# Reshaping a nanobody against a blue copper protein

The starting design was a 116-residue nanobody, modelled with its three CDR loops and part of its framework against a blue (type 1) copper domain-containing protein from Sphingomonadales.

Target: MADAQVVEVELSNFDFTPSTIRLDADKAYALHIVNTASGGHDFTAPEFFAASRVAPEDVASVRDGQVELGGGQTATIHLVPSAGTFSLICTHTGHALLGMKGTIVVS

Starting nanobody: EVKLVESGGGLVQPGGSLRLSCAASGSISGFLLMGWYRQTPGKQRDLVADINFRGRIEYGDSVKGRFTISRDNTKNTVYLQMNSLKPEDTAVYYCYGVKNKDLEYWGQGTQVTVSS

Predicted structure:
Amino acid sequence: MADAQVVEVELSNFDFTPSTIRLDADKAYALHIVNTASGGHDFTAPEFFAASRVAPEDVASVRDGQVELGGGQTATIHLVPSAGTFSLICTHTGHALLGMKGTIVVS
Amino acid sequence: EVKLVESGGGLVQPGGSLRLSCAASGSISGFLLMGWYRQTPGKQRDLVADINFRGRIEYGDSVKGRFTISRDNTKNTVYLQMNSLKPEDTAVYYCYGVKNKDLEYWGQGTQVTVSS
């Protein structure tokens, strides 16, 4: 039985939902990231992932602090975050300019 | 504190080529995304090309196959090679960079004019 709390994040055109992700420091999470759009999106937060202990089996999915998802794809990243406030953007062309930005608050 | 300065614009005949440079006053290794937009008077800015910190490149549909973006972290410079230029490519070209959700940078722009 998984003990990690699941946190859902939806990637869409052109939002993270929720746009503010609130986590408790030093608690285990399963970050479930879902791209519901037909085009590609990414979850880019290098400082957040660098401040987290990412499960070894999920490290390959978080390349340089980024999770890339094609249309309809999902990823689950198991991690234990450290306290802080972290920037989140999508680096796909124009998406951040259209508002695809978020904040991760770990307290 | 980081400034982006474009160069390489100018007047060129249809079918010609230009190479734009975007020199940063500091390191570009911290930028998550860099690229080029262009604008003609009275119109919205159009994507030309961008490259993210992991090397993923995207092009606007109207320039695909004719333009090539590259970045050289040792020179802190992003380049745009523009081939087979058309009058429709006439615009001010802006260099653009993003470090995080709160830090976005734009150059002053360089004029490209394609005309006989």
């Amino acid at each position: 039985m998984a003990d990690a709390q699941v946190v859902e994040v939806e990637l869409s055109n052109f939002d993270f939902t929720p746009s503010t992700i609130r986590l408790d420091a030093d608690k285990a999470y399963a970050l479930h990231i879902v791209n519901t759009a037909s085009g590609g999106h990414d979850f880019t937060a290098p400082e957040f992932f660098a401040a987290s202990r990412v499960a070894p089996e999920d490290v390959a999915s978080v390349r340089d602090g980024q999770v890339e998802l094609g249309g309809g794809q999902t990823a689950t990243i198991h991690l234990v975050p450290s306290a802080g406030t972290f920037s989140l953007i999508c680096t796909h062309t124009g998406h951040a300019l259209l508002g695809m930005k978020g904040t991760i608050v770990v307290s | 504190e980081v400034k982006l300065v474009e160069s390489g614009g100018g007047l060129v005949q249809p079918g010609g080529s230009l190479r734009l440079s975007c020199a940063a006053s500091g390191s570009i290794s911290g930028f998550l995304l860099m690229g080029w937009y262009r604008q003609t008077p009275g119109k919205q800015r159009d994507l030309v090309a961008d490259i993210n910190f992991r090397g993923r490149i995207e092009y606007g549909d109207s320039v695909k196959g004719r333009f090539t973006i590259s970045r050289d972290n040792t020179k802190n410079t992003v380049y745009l090679q523009m081939n087979s230029l058309k009058p429709e490519d006439t615009a001010v070209y802006y260099c653009y960079g993003v470090k995080n959700k709160d830090l976005e940078y734009w150059g002053q722009g360089t004029q490209v004019t394609v005309s006989s």

CDR2 met the target's D42, R63 to E68 and T91 to T93. CDR1 touched target I89, CDR3 lay against target S87 and K101 to T103, and the framework's Y37 and W106 rested on target L97. Numbering is sequential along each chain, and residues are the nanobody's unless marked as the target's.

Every structure and binding outcome here comes from computation, not measurement. Each design was built on, and compared with, the best one so far, called the parent.

## CDR3 and the target's I89

The first design carried K99→T, at a CDR3 lysine with no consistent target contact. Predicted affinity fell sharply, and the parent stayed. No reliable binding pose emerged. The contacts don't explain this, though the lysine may help shape the loop.

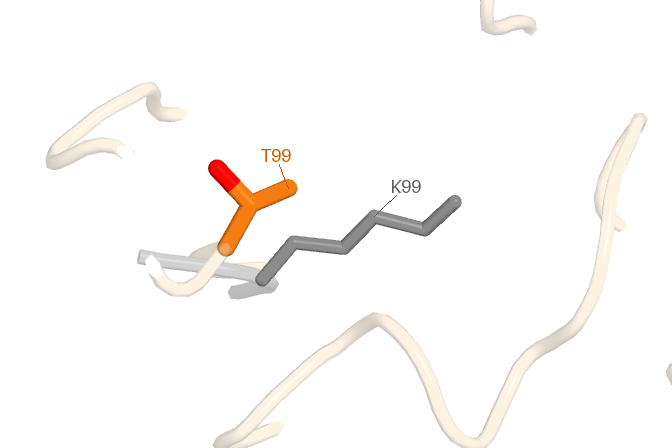
K99→T, with no target residue near enough to draw; close-ups show the old side chain in gray, the new in orange and target residues in blue. These views use one predicted model apiece and draw its polar contacts as dashes; the text goes by what most predictions agree on, which may be fewer bonds.

Next door, V98→L replaced a valine that only grazed target I89. This was predicted to be beneficial, and the design became the parent. Leucine packed against that isoleucine, its extra reach probably closing a gap between two hydrophobic side chains.

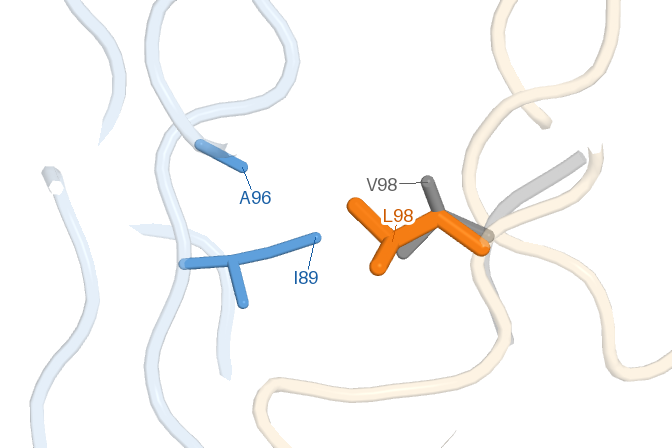
V98→L beside target I89 and A96.

F53→D and L98→S came together. The CDR2 phenylalanine had lain against target T44, P46, D64 and Q66, and the leucine against target I89. The pair was predicted to destabilize the complex severely and was dropped. The model could not place the nanobody with confidence. Both mutations removed hydrophobic surface, and one put a negative charge near target D64, so either could be responsible.

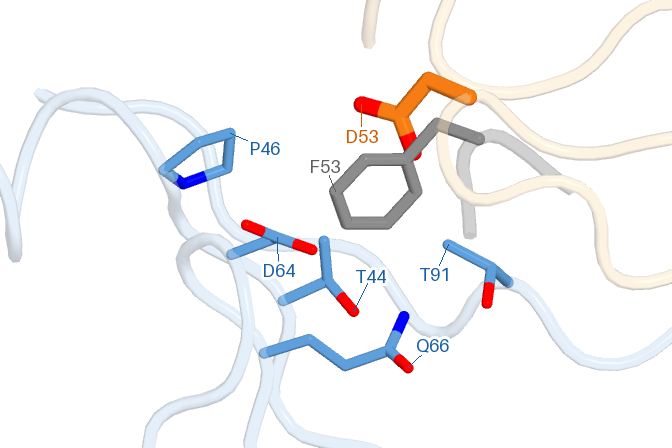
F53→D among target T44, P46, D64, Q66 and T91.

## Around the target's T91 and T93

L33→I, in CDR1, was paired with E58→D, in CDR2. L33 had scarcely reached target T91, while E58 packed on target T93 and hydrogen-bonded to it. Predicted affinity rose, and both mutations were kept. I33 now packed on target T91, and the shorter D58 still touched target T93. A closer fit at 33 is plausible, but neither mutation was tested alone.

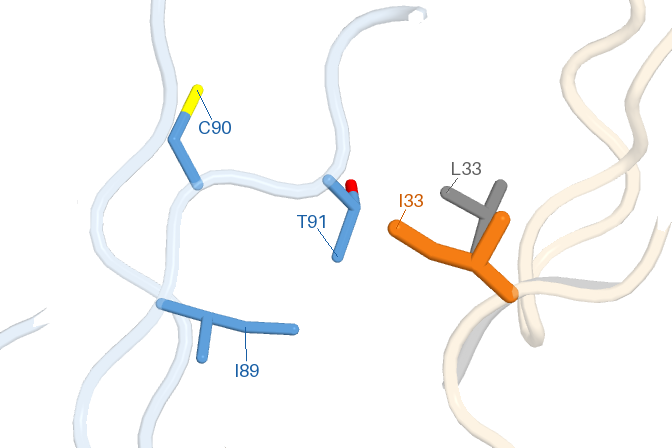
L33→I next to target I89, C90 and T91.

The next design combined D58→H with K101→Y. D58 had rested on target T93. The nanobody's K101 had made backbone hydrogen bonds to the target's S87 and K101, and packed on both as well as on target G102 and T103. The combination was predicted to be highly deleterious and was discarded. No convincing pose remained, perhaps because one or both rings fitted poorly.

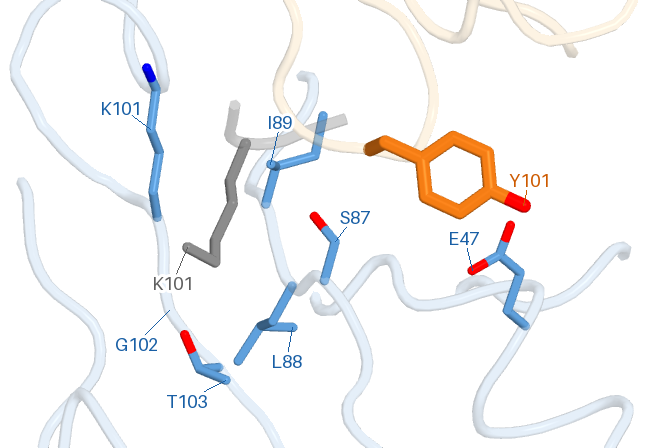
K101→Y, laid onto the parent's pose, near target S87, I89 and K101 to T103.

## The strands at the target's S87 and G102

K101→V changed that same well-connected lysine on its own. Predicted affinity fell steeply, so the lysine stayed. Valine still touched the target's S87 and K101, but both backbone hydrogen bonds vanished, along with the packing on target G102 and T103. A new contact between I33 and target I89 did not compensate. Lysine's long side chain probably lies along these strands and holds its own backbone in position to bond.

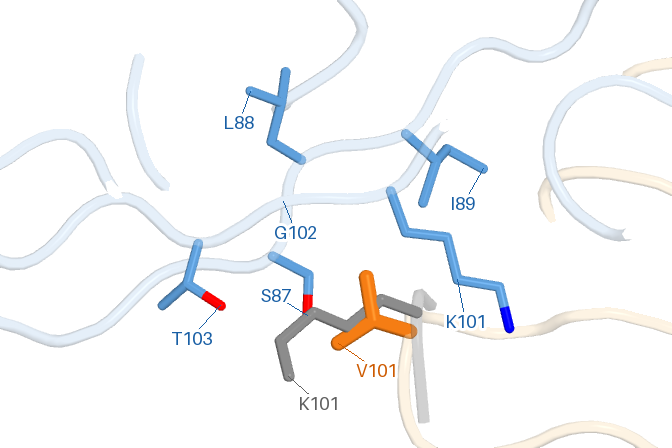
K101→V against target S87, I89 and K101 to T103.

## CDR1 and CDR2 at the target's backbone

Three mutations arrived at once: I33→N, M34→A and F53→H. I33 had packed on target T91, M34 had no lasting target contact, and F53 touched target T44, D64, Q66 and T91. Together they were predicted to stabilize the complex, giving a new parent.

N33 kept the packing and added a hydrogen bond to the backbone of target T91. H53 bonded to the backbone of target D64 and packed on target Q66. A34 stayed out of the interface, while E104 gained contact with target L97. Polar side chains pairing with exposed backbone may explain the gain, although the credit cannot be divided.

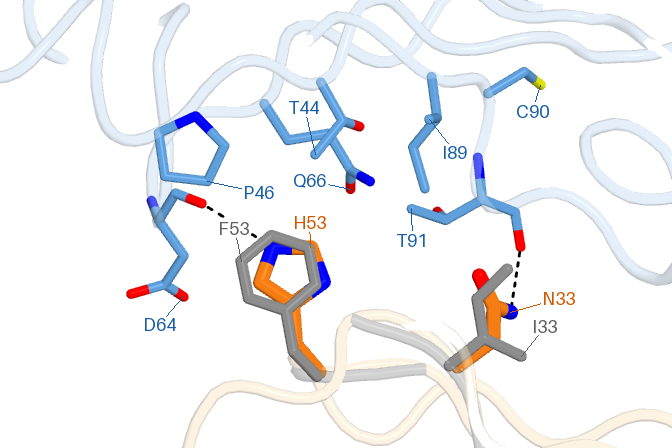
F53→H and I33→N with target T44, D64, Q66, I89 and T91.

N33→W then exchanged the asparagine bonded to target T91 for the largest side chain. The predicted effect was strongly deleterious, and N33 was retained. The nanobody had no dependable pose, suggesting that a site which had housed leucine, isoleucine and asparagine lacked room for an indole.

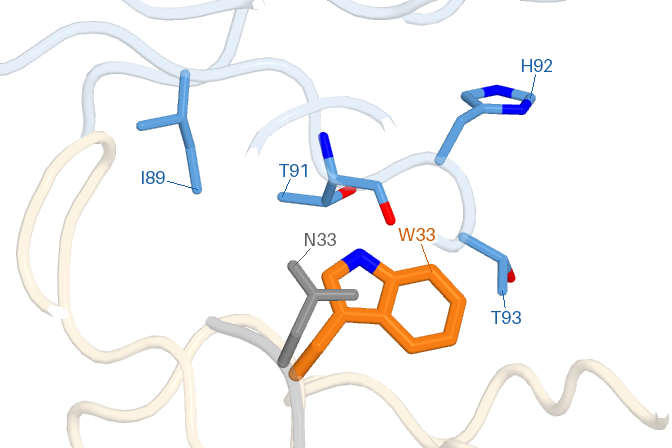
N33→W, laid onto the parent's pose, by target I89 and T91 to T93.

## CDR3 from the target's S87 to L97

N100→L altered a CDR3 residue that leaned on target S87. Predicted affinity fell a long way, leaving the parent in place. Leucine touched more of the target, adding P46 and E47, and R54 gained a hydrogen bond to target Q66. However, the nanobody's K101 lost its packing on the target's S87 and K101 and its backbone bond to the latter. The leucine seems to have pulled its neighbour out of position.

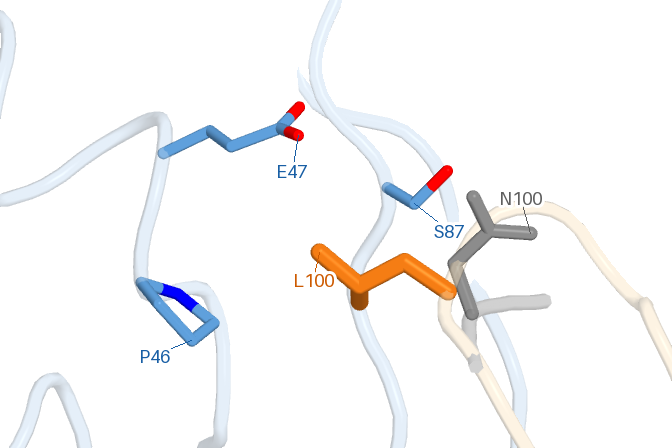
N100→L near target P46, E47 and S87.

At the base of CDR3, Y96→R replaced a tyrosine that just brushed target L97. This was predicted to destabilize the complex greatly and was not kept. Arginine brushed the same leucine, but E104 and W106 both lost contact with it, and E104's salt bridge to target K101 broke. Tyrosine may support these neighbours in a way that a flexible, charged side chain cannot.

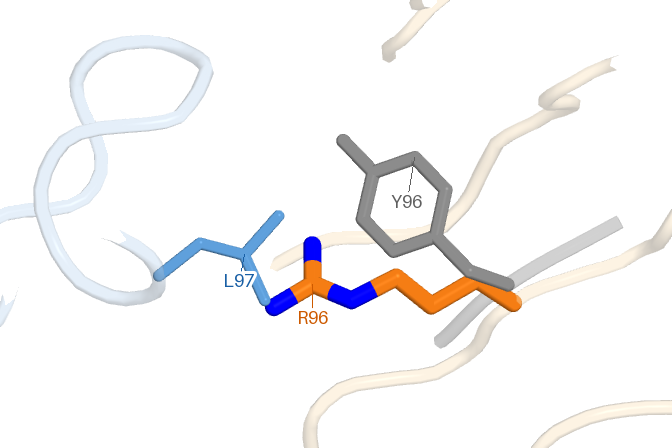
Y96→R beside target L97.

R54→K was tried with K101→D. R54 had formed a salt bridge with target D64 and packed on target R63, D64 and Q66, despite sharing a charge with the first. The nanobody's K101 had lain along the target's strands at S87 and G102. Predicted affinity fell drastically, and the pair was set aside. No trustworthy pose was found. Given the valine result, shortening residue 101 could suffice, leaving the effect of R54→K unknown.

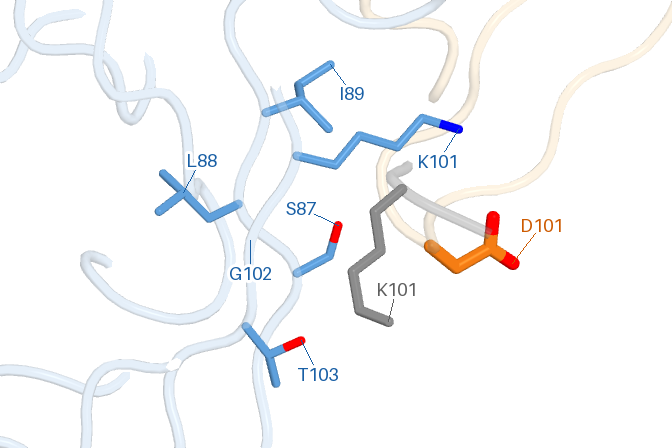
K101→D, laid onto the parent's pose, facing target S87, I89 and K101 to T103.

L98→Y put an aromatic ring where leucine packed on target I89. It was predicted to be deleterious, so leucine remained. Tyrosine left that isoleucine for target A96 and L97, and E104 lost its own contact with target L97. With valine apparently too short and tyrosine too long, this site seems to select for size.

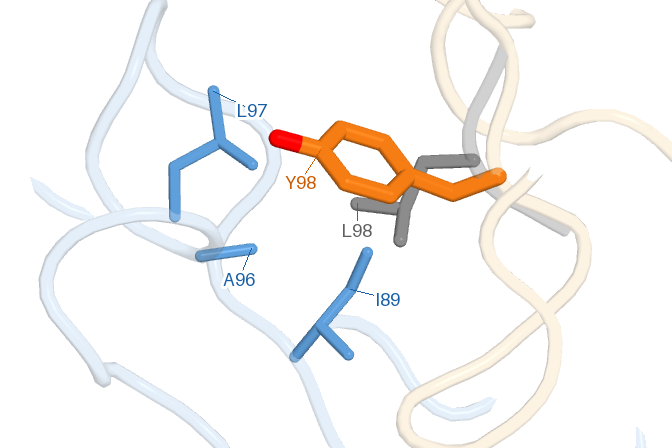
L98→Y among target I89, A96 and L97.

## The target's loop from C90 to G94

D58→G removed a side chain that, in this parent, both packed on target T93 and hydrogen-bonded to it. Predicted affinity rose, and glycine was carried forward. Residue 58 now bonded to target T93 through its backbone. N52 gained packing on target T91, while R54 let go of target Q66. Losing the side chain may have let CDR2 settle closer to the loop, without an acidic group to strip of water.

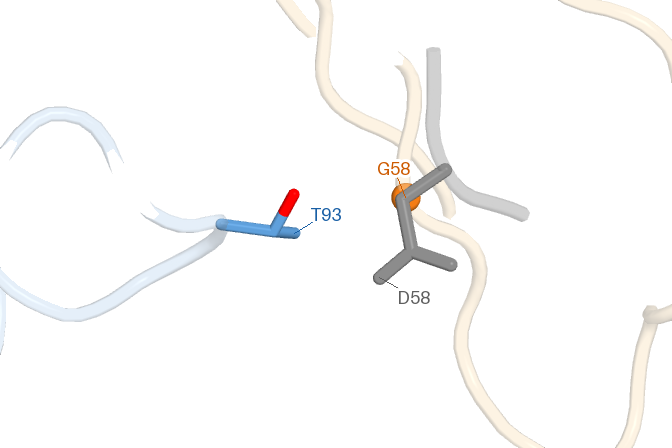
D58→G next to target T93.

N33→K swapped the asparagine that packed and bonded at target T91 for a long, charged residue. The mutation was predicted to destabilize the complex badly and was rejected. As with tryptophan, the model found no credible pose. Lysine probably overfilled the site or buried its charge without a partner.

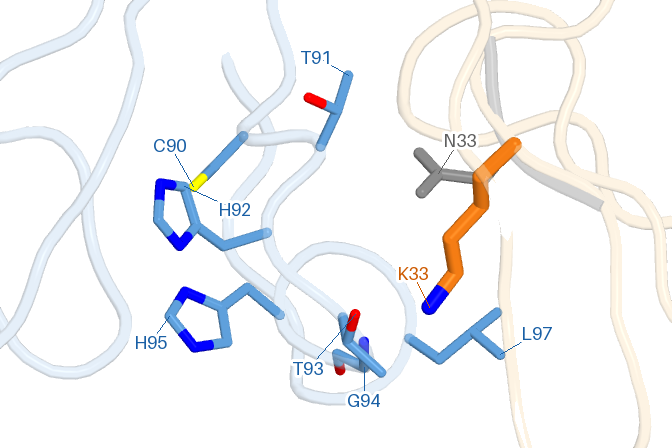
N33→K, laid onto the parent's pose, along target C90 to H95 and L97.

## CDR2 and the target's charged residues

R56→P replaced an arginine that made salt bridges to target D42 and E68, hydrogen-bonded to target T91 and packed on target H92. Predicted affinity fell heavily, and the parent stood. Proline made no stable target contact, and D50 lost its hydrogen bond to target T93, although R54 returned to target Q66. The likely cost was leaving two acids unpaired, and proline may also have distorted the backbone.

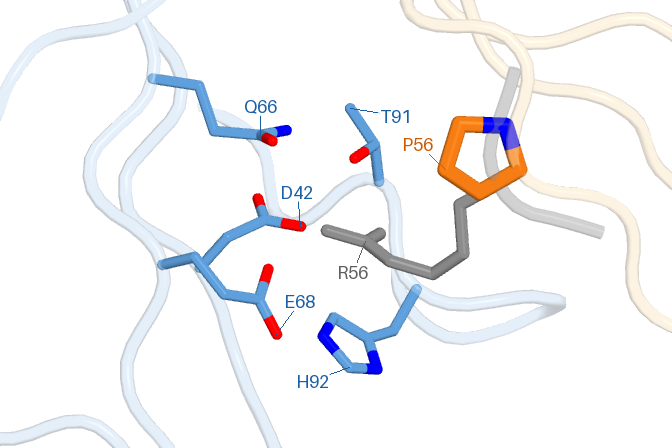
R56→P near target D42, E68, T91 and H92.

Another design joined N52→F, R54→K and Y96→R. N52 had bonded to and packed on target T91, R54 had paired with target D64, and Y96 by now packed on target L97. The set was predicted to be very deleterious, and none of it was adopted. The pose became uncertain. Phenylalanine cannot make asparagine's side-chain hydrogen bond, but Y96→R had already been costly alone, so the other two cannot be judged.

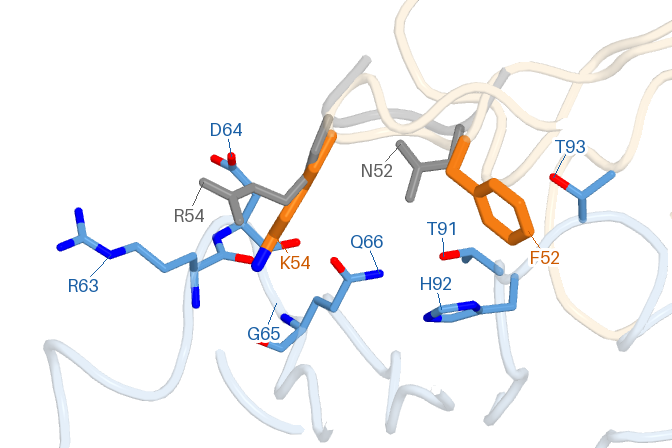
N52→F and R54→K, laid onto the parent's pose, near target R63, D64, Q66 and T91.

## Hydrophobic contacts at the target's P46 and L97

L32→I was combined with Y96→L. In CDR1, L32 had spanned target T44, P46 and I89, while Y96 lay on target L97. Conservative as the pair looked, predicted affinity fell sharply, and the parent was kept. I32 touched target I89 and T91 but no longer reached target T44 or P46. L96 still packed on target L97, and R54 regained target Q66. Either isoleucine's different branching or the missing aromatic ring could account for the loss.

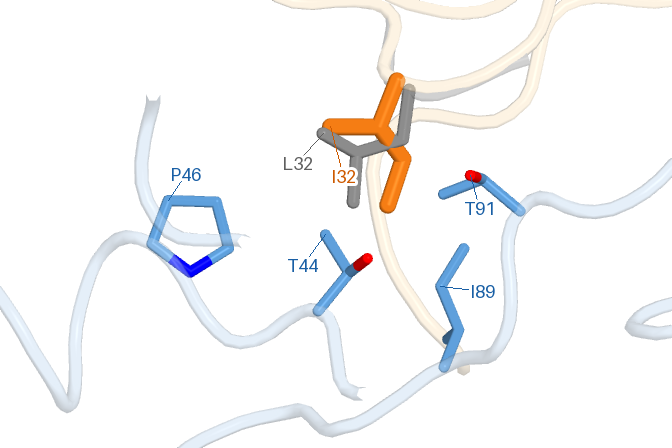
L32→I among target T44, P46, I89 and T91.

## What this target wants

The best design was the one that introduced D58→G. It differed from the start by L33→N, M34→A, F53→H, E58→G and V98→L, with a confidently modelled interface and much higher predicted affinity.

Final nanobody: EVKLVESGGGLVQPGGSLRLSCAASGSISGFLNAGWYRQTPGKQRDLVADINHRGRIGYGDSVKGRFTISRDNTKNTVYLQMNSLKPEDTAVYYCYGLKNKDLEYWGQGTQVTVSS

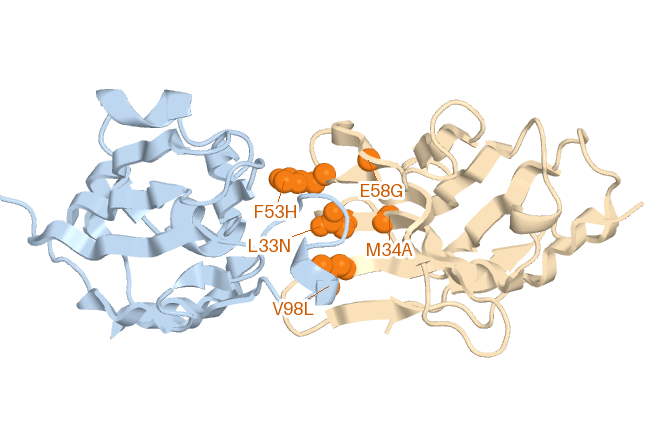
The final complex, with the target in pale blue, the nanobody in pale orange and side chains that differ from the start as orange spheres.

The predictions favor compact polar residues around the target's T91 and T93: asparagine at 33 and 52, aspartate at 50, and glycine at 58 bonding through its backbone. They favor R56 between target D42 and E68. H53 and R54 met target D64 in the best design, though neither was tested in isolation.

For hydrophobic contact, they favor leucine at 98 against target I89, with L32 alongside, and Y96 with Y37 and W106 around target L97. In CDR3, they favor keeping K99, N100 and the long K101 that lies along the target's strands.

They argue against tryptophan or lysine at 33, proline at 56, arginine at 96, tyrosine at 98 and a short side chain at 101. New contacts that come at the expense of K101's backbone bonds are also best avoided, and a residue with no target contact, such as K99, should not be assumed free to change.